Substitutions in a minibinder against a metallo-beta-lactamase domain protein

The starting design was a helical minibinder of 68 residues, modelled against a surface made mostly of loops on a bacterial metallo-beta-lactamase domain-containing protein. All structures and binding effects described here were computed, and none was measured.

Starting design: MNEEKLEDPEEMTKAVKLSPQLAEIFFKLAFKVIKEEKTYEAAKERLMKLAPMVTEEEIEKVIDYLLS

Target: MTVSHAPETIELPGAKISRISVGPLDNNVYLVEDLATRNALLIDAANETGRILEMVANSGSKVALILTTHQHPDHWQSLADVAKELDAPTAIGRLDAPGVPVPADQLLTDGDELRIGELQLPVVELRGHTPGSVALSLSQADSPTHVFTGDSLFPGGVGKTTSPEDFDSLINDVTERIFGRLPDTTAVHPGHGAGTTLGVERPHLGEWRARGW

Predicted starting complex, target first:
Amino acid sequence: MTVSHAPETIELPGAKISRISVGPLDNNVYLVEDLATRNALLIDAANETGRILEMVANSGSKVALILTTHQHPDHWQSLADVAKELDAPTAIGRLDAPGVPVPADQLLTDGDELRIGELQLPVVELRGHTPGSVALSLSQADSPTHVFTGDSLFPGGVGKTTSPEDFDSLINDVTERIFGRLPDTTAVHPGHGAGTTLGVERPHLGEWRARGW
Amino acid sequence: MNEEKLEDPEEMTKAVKLSPQLAEIFFKLAFKVIKEEKTYEAAKERLMKLAPMVTEEEIEKVIDYLLS
């Protein structure tokens, strides 16, 4: 019997988060479903088009929007094909849009809010890994908040930067806009690999600042 | 090439300045690419295409580390 590459799933009141890991860098693709309307958000159509489309088809939900968290190519290799096949609009942070050859239908800025069915997902900019990286949060009643951080926050550190100025920008935005606004029980869903919580990571912020990367 | 080096997370994170998890992902990719390619330059070129967040200098350090 062959074991399926089924998505990992988390069920929330009125919502469902599904994740698959694709490509040679273990990129995470997330499907965030509003269960009341069966509308969904797809986050980072990174790689392995067939597996992304299979996850969407098996969900029974309609993708209302495809978000690209940031401009690095490993996060959008399947974007054109997936957007075409699903006939779905695309979104990206405004400063990263020039870095992605698939034109976006919606440009995001800090403080925007995505609406997917009945779900409301506040947007923040986390500037430093790329100029226009975004993160989204989802808060459903009586359950922990979930934040999708792309490559800006991982277990053990913030995302890679290429200068001290970009590192300072990133660690400051992550501190102020994620750790400063969300509780320790918040689950972190990064662009690669396993998740974490803000509570696990918060004690290490000083260490990261001293390390400088 | 020494597979024990894939089990040294402190060396991996320092070499590429990535979180431990992402460093491990990258080093496993680098190890695979080095085994598959016939030359140092072919391995380097492939890694630069696959992992654009890692600089050429860092890739060279990783290849040198894994081959040492």

The binder's second helix lay across the site. Its P20 rested on target G156, Q21 hydrogen-bonded to the target backbone, L22 met target F154 and H192, and I25 and L29 leaned on target L25. From a later binder loop, A51 and M53 also touched target L25, while P52 sat against target P73. Binder T13 and K17 lay against target W213, and binder V16, L18 and E58 gathered around target K160. Each step was made on the best design so far, called the baseline, and compared with it.

The first step, M53Q, left predicted binding about the same. The loop methionine had rested against target L25, whereas the glutamine lay against target H72. One contact may have made up for the other. The starting design remained the baseline.

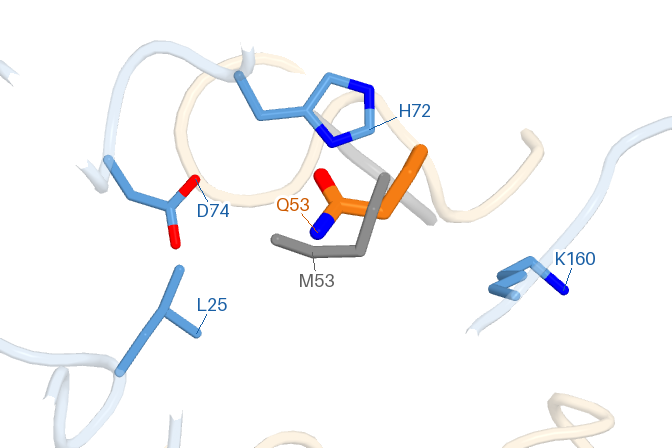
M53Q is shown with the old side chain in gray, the new one in orange, and target L25, H72, D74 and K160 in blue. The close-ups each come from a single predicted structure, whose polar contacts are dashed; only those that persist from model to model count as bonds in the text.

L50K, in the third helix, gave a predicted loss. The leucine had only grazed target P24 and L25, and the lysine grazed L25 alone. Neighbouring binder A51 also lost its contact with target L25, which suggests that the long, charged side chain disturbed the adjoining loop.

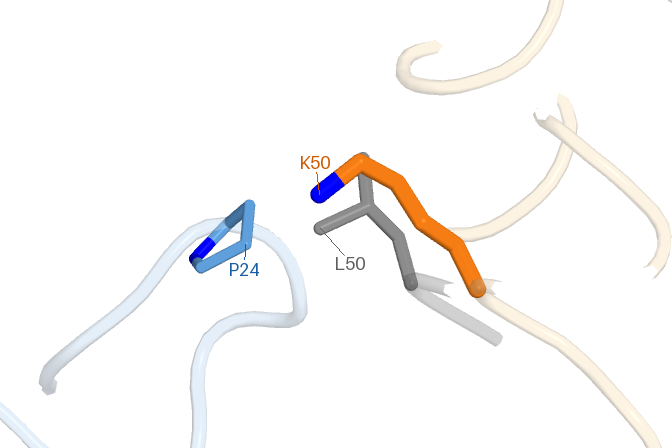
L50K is shown beside target P24.

With I25M, the design was predicted to bind more weakly. The isoleucine in the second helix had fitted against target L25 and D26. Methionine kept the first of these and traded D26 for target H192, and binder A51 again came away from target L25. Both side chains are hydrophobic, so the difference probably lay in shape and flexibility.

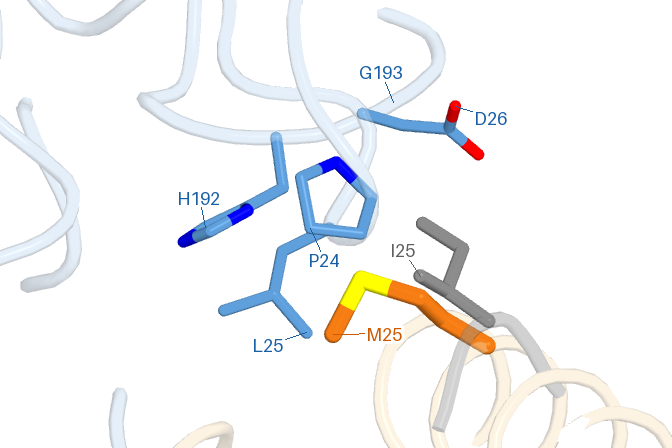
I25M is shown with target P24, L25, D26, H192 and G193.

I25V, at the same position, brought a large predicted loss. The model could no longer place the binder on the target with confidence, so there were no new contacts to examine. Valine keeps the branching of isoleucine but is one carbon shorter. Taken with the methionine result, this suggested that the fit against target L25 and D26 depended on both reach and shape.

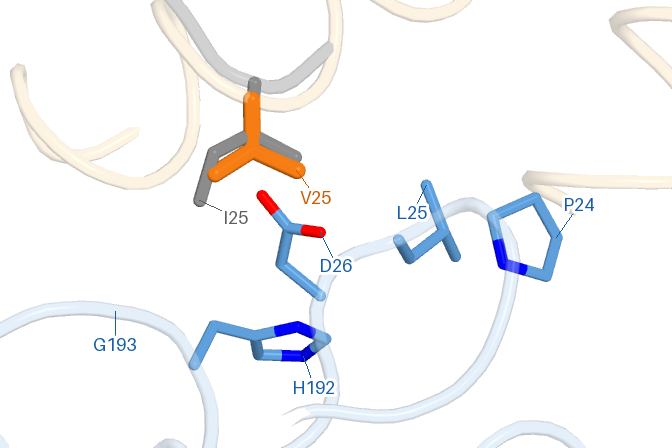
I25V is shown with target P24, L25, D26, H192 and G193.

P20L made a much poorer predicted binder. The proline, near the start of the second helix, had lain against target G156, and the leucine variant had no reliable bound position. Glycine has no side chain and lets a partner approach the backbone closely, which may have suited the compact proline ring better than a projecting leucine.

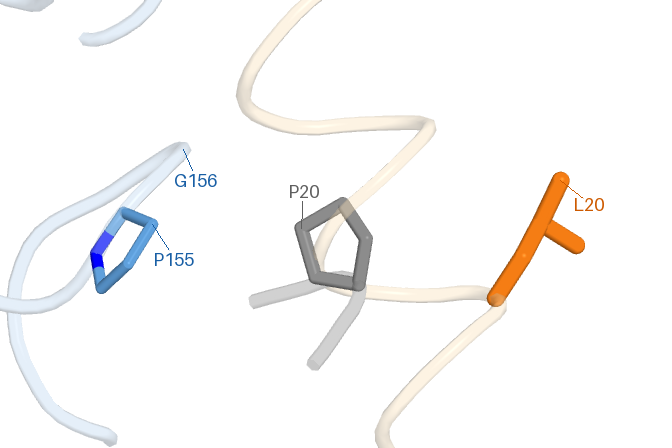
P20L is shown near target P155 and G156, with the variant laid onto the baseline's pose.

The predicted effect of P20Y was strongly negative. With an aromatic ring replacing the proline that had met target G156, the binder's placement was again uncertain. Both replacements were bulkier than proline and both removed its restraint on the backbone, so crowding and lost rigidity were each plausible causes.

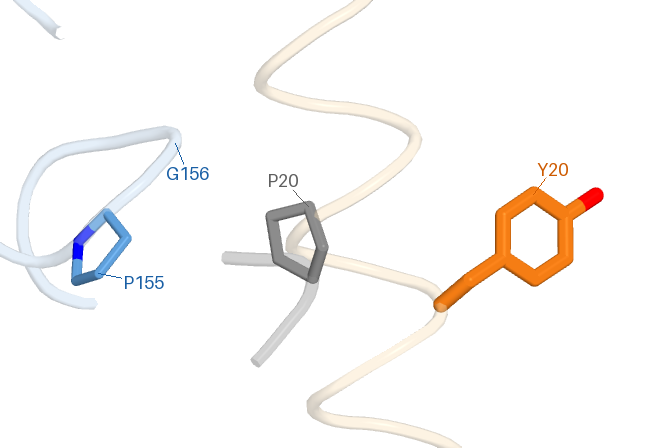
P20Y is shown near target P155 and G156, with the variant superimposed on the baseline's pose.

P9L, in the first helix, produced a predicted gain. Neither proline nor leucine made a steady contact with the target there, so contacts at this position did not explain the result. Leucine generally suits a helix better than proline, and it may have steadied the segment carrying binder T13 and V16. The P9L design became the baseline.

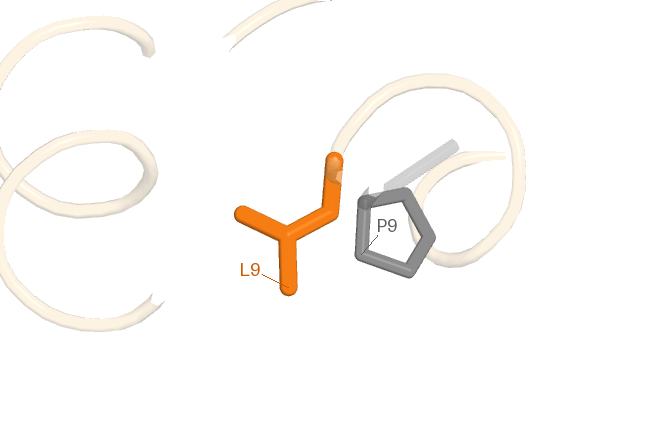
P9L is shown with no target residue close enough to draw.

Together, E11I and M12E made the design less likely to bind, by the model. Both positions lay in the first helix, without lasting target contacts before or after. Binder S19, which touched target F154 in the baseline, lost that contact. An indirect shift of its loop was possible, but this step could not assign it to either substitution.

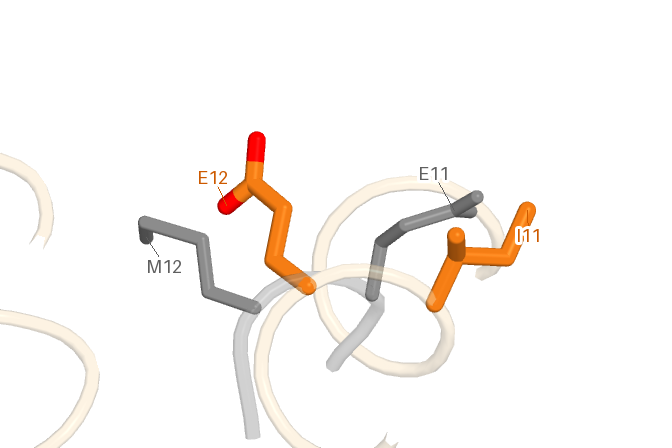
E11I and M12E are shown with no target residue near enough to include.

Pairing S19N with Q21V made no clear difference to predicted binding. In the loop, asparagine kept the serine's contacts with target F154 and G157 and added a hydrogen bond to the backbone of target V158. Binder Q21 had touched target P155, G193 and A194 and bonded to the backbone of H192 and A194. Valine, whose side chain cannot form such bonds, lay against target F154 and P155. A salt bridge also appeared between binder K28 and target D26. The new interactions may have balanced those lost, and the pair was not kept.

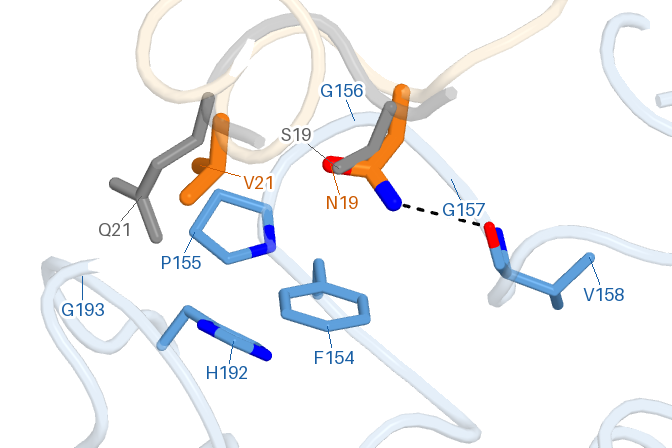
S19N and Q21V are shown with target F154, P155, G156, G157, V158, H192 and G193.

After E58W, the design was predicted to bind far more weakly. The glutamate in the fourth helix had formed a salt bridge with target K160, and the variant yielded no trustworthy arrangement of the complex. Tryptophan removed the negative charge and added bulk, either of which could have upset the binder residues around that lysine.

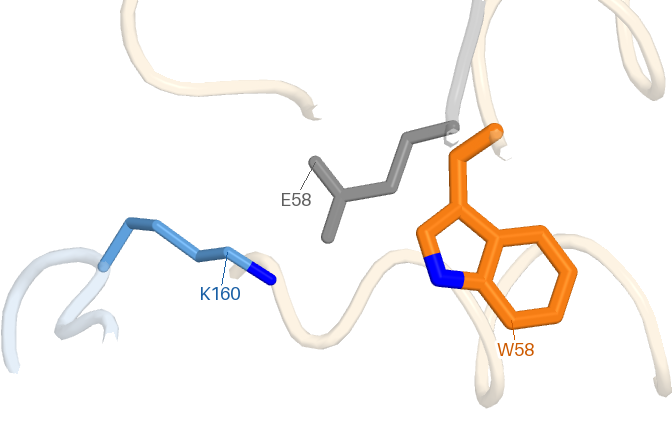
E58W is shown beside target K160.

E11I on its own was about neutral for predicted binding and was not carried forward. Neither side chain held a steady contact with the target. The earlier loss with E11I and M12E therefore seemed to have come from M12E or from the combination.

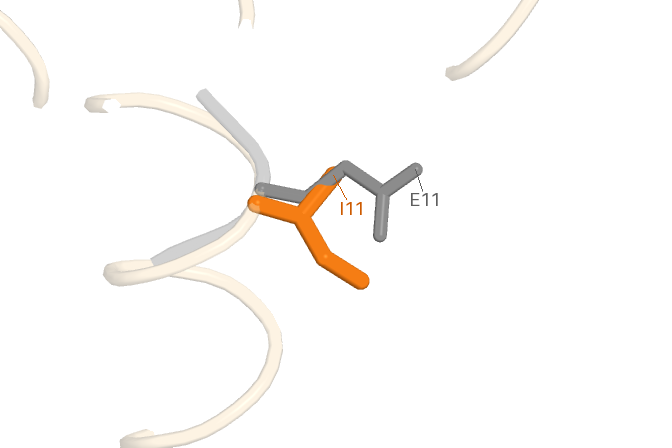
E11I is shown with no target residue within drawing range.

Combining M12E with L50D gave a better predicted binder. Position 12 still had no steady target contact. At position 50, aspartate settled against target P24, which leucine had only brushed, and binder P52 gained a contact with target D74. The shorter side chain may have let the adjoining loop seat more closely, in contrast to the lysine tried earlier. L50D was never tested alone, however, so the gain belonged to the pair. Both substitutions joined P9L in the baseline.

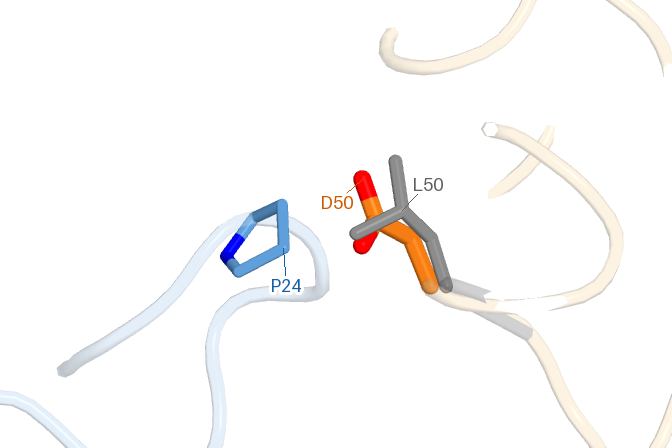
L50D is shown beside target P24.

A large predicted loss followed K17W with P52Y, both in binder loops. Tryptophan lay against target W213, as the lysine had. Tyrosine kept the proline's contact with target P73 but exchanged D74 for H72, and binder M53 went from resting on target K160 to forming a backbone hydrogen bond with it. These modest changes did not account for the size of the loss, though two large rings may have strained the loops.

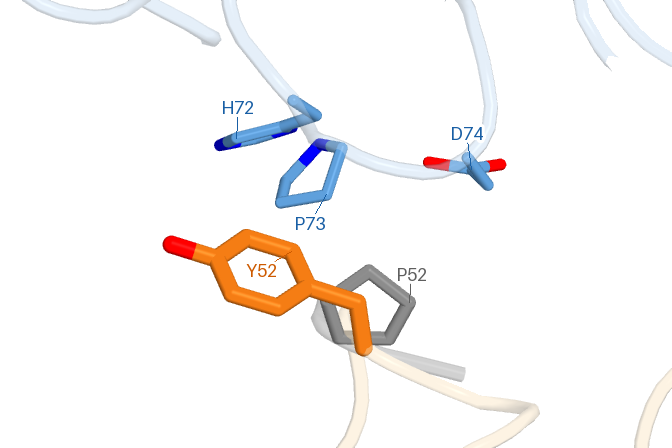
P52Y is shown with target H72, P73 and D74.

I25V with A51L left the design much less likely to bind, by the model. In the baseline, binder I25 touched target L25, D26 and H192, and binder A51 touched target L25. No dependable complex emerged for the variant. I25V had done similar damage to the starting design and may have been sufficient here, so little could be learned about A51L.

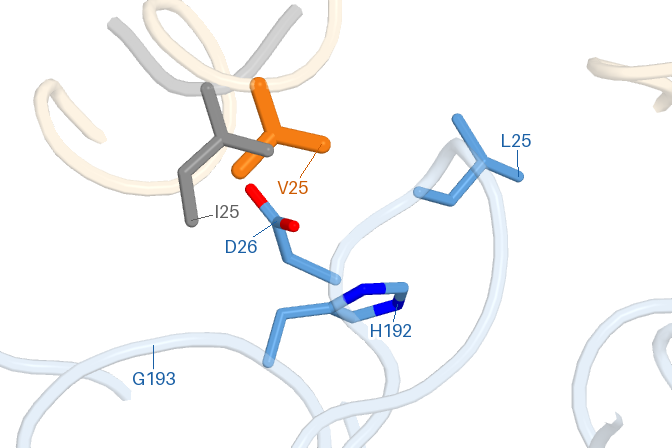
I25V is shown with target L25, D26, H192 and G193.

For M53D, the predicted effect was negative. The methionine had lain against target L25 and K160 in this baseline. Aspartate instead touched and hydrogen-bonded to target H72, but it also came close to the like charge of target D151, and binder P52 lost its contact with target P73. Since uncharged glutamine had been tolerated in the starting design, repulsion was a likelier cause than polarity alone.

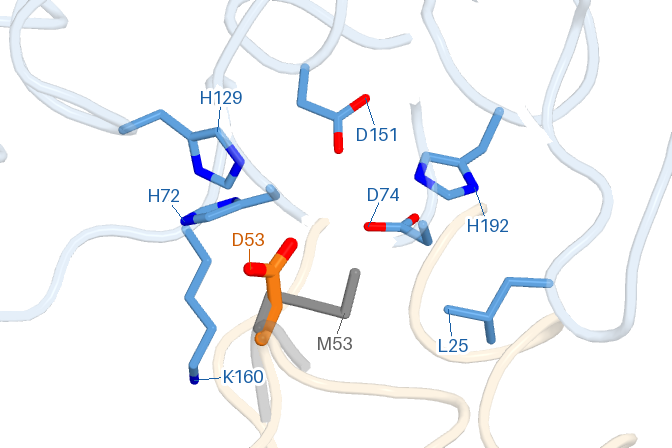
M53D is shown with target L25, H72, D74, H129, D151, K160 and H192.

The design carrying Q21I and M53Y was a far poorer predicted binder, and its position on the target could not be settled. Isoleucine could not supply the glutamine's hydrogen bonds to target H192 and A194, while tyrosine put a rigid ring where methionine had met target L25 and K160. Each position had accepted another residue in an earlier step, so the cause could have been either new side chain or both.

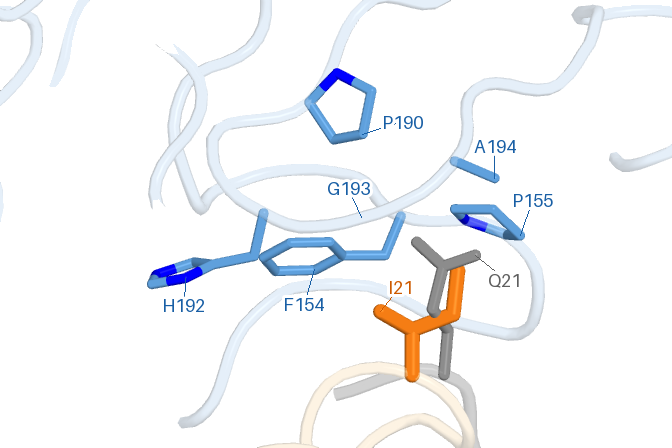
Q21I is shown with target F154, P155, P190, H192, G193 and A194.

K17F and S19M, in the loop between the first two helices, led to a large predicted loss. Phenylalanine gave up the lysine's contact with target W213 and only skimmed target K160, while methionine kept target F154 but not G157. Binder L18 picked up target W213. However, binder V16 lost its backbone hydrogen bond to target K160, binder M53 left the same lysine, and binder L22 left target F154. Such scattered changes suggested that the pair had rearranged the loop and shifted the binder.

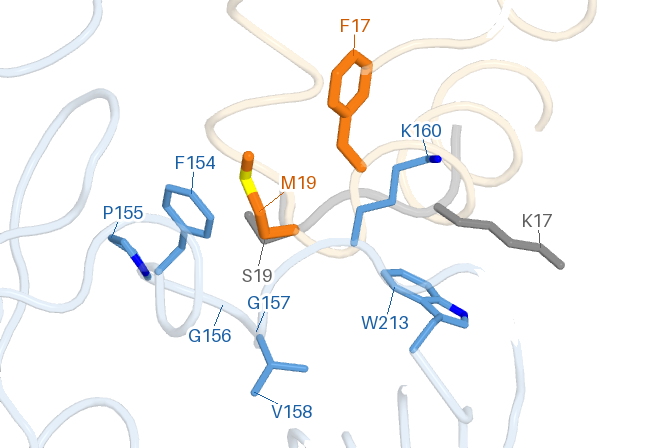
K17F and S19M are shown with target F154, P155, G156, G157, V158, K160 and W213.

The L29F variant was predicted to bind more weakly. Leucine at this second-helix position touched target P24 in the baseline, and phenylalanine reached both P24 and L25 of the target. Binder A51 meanwhile lost its contact with target L25, so the ring may have gained its extra contact by displacing an existing one.

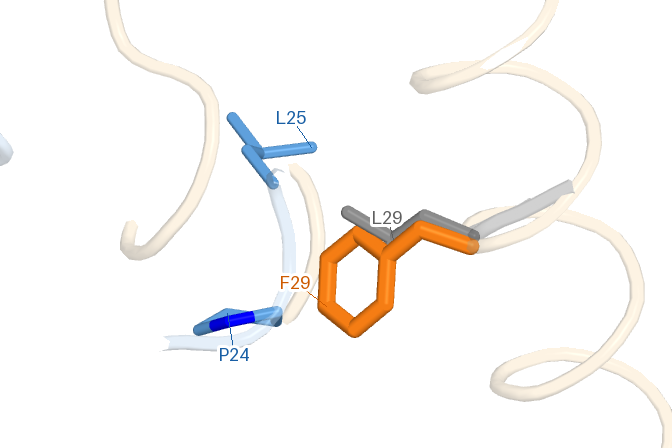
L29F is shown with target P24 and L25.

The best design overall carried P9L, M12E and L50D. It was a far better predicted binder than the starting design, and its interface was modelled with confidence.

Final design: MNEEKLEDLEEETKAVKLSPQLAEIFFKLAFKVIKEEKTYEAAKERLMKDAPMVTEEEIEKVIDYLLS

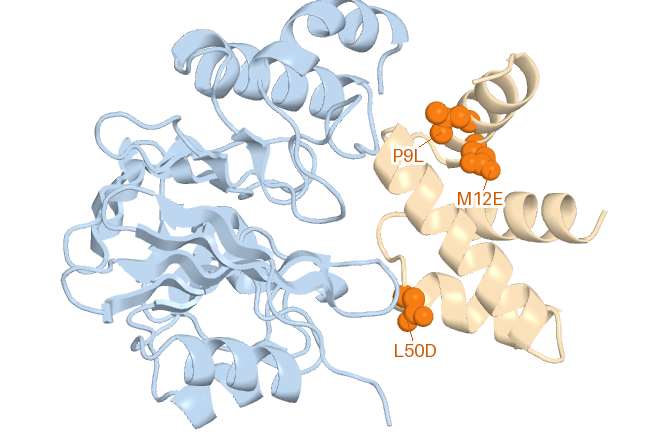
The whole final complex is shown with the target in pale blue, the binder in pale orange, and the P9L, M12E and L50D side chains as orange spheres.

The predictions favored a binder whose second helix fitted the target's loops closely. That meant a compact proline at 20 against target G156, and isoleucine at 25 against target L25, D26 and H192. Leucine was preferred to phenylalanine at 29, while binder L22 covered target F154 and H192 but was never varied. Glutamine at 21 supplied hydrogen bonds to the target backbone, although valine was tolerated alongside asparagine at 19.

Beyond that helix, the predictions favored keeping binder V16, L18 and the acidic E58 around target K160, binder K17 on target W213, and the small A51 and P52 against target L25, P73 and D74. Position 53 accepted a flexible, uncharged side chain. The predicted gains came from leucine at 9, which made no steady target contact, and from glutamate at 12 together with aspartate at 50. The model disfavored valine or methionine at 25, bulky residues at 20 or 58, lysine at 50, a negative charge at 53 near target D151, and the paired substitutions that put large hydrophobic side chains into the binder's contact loops.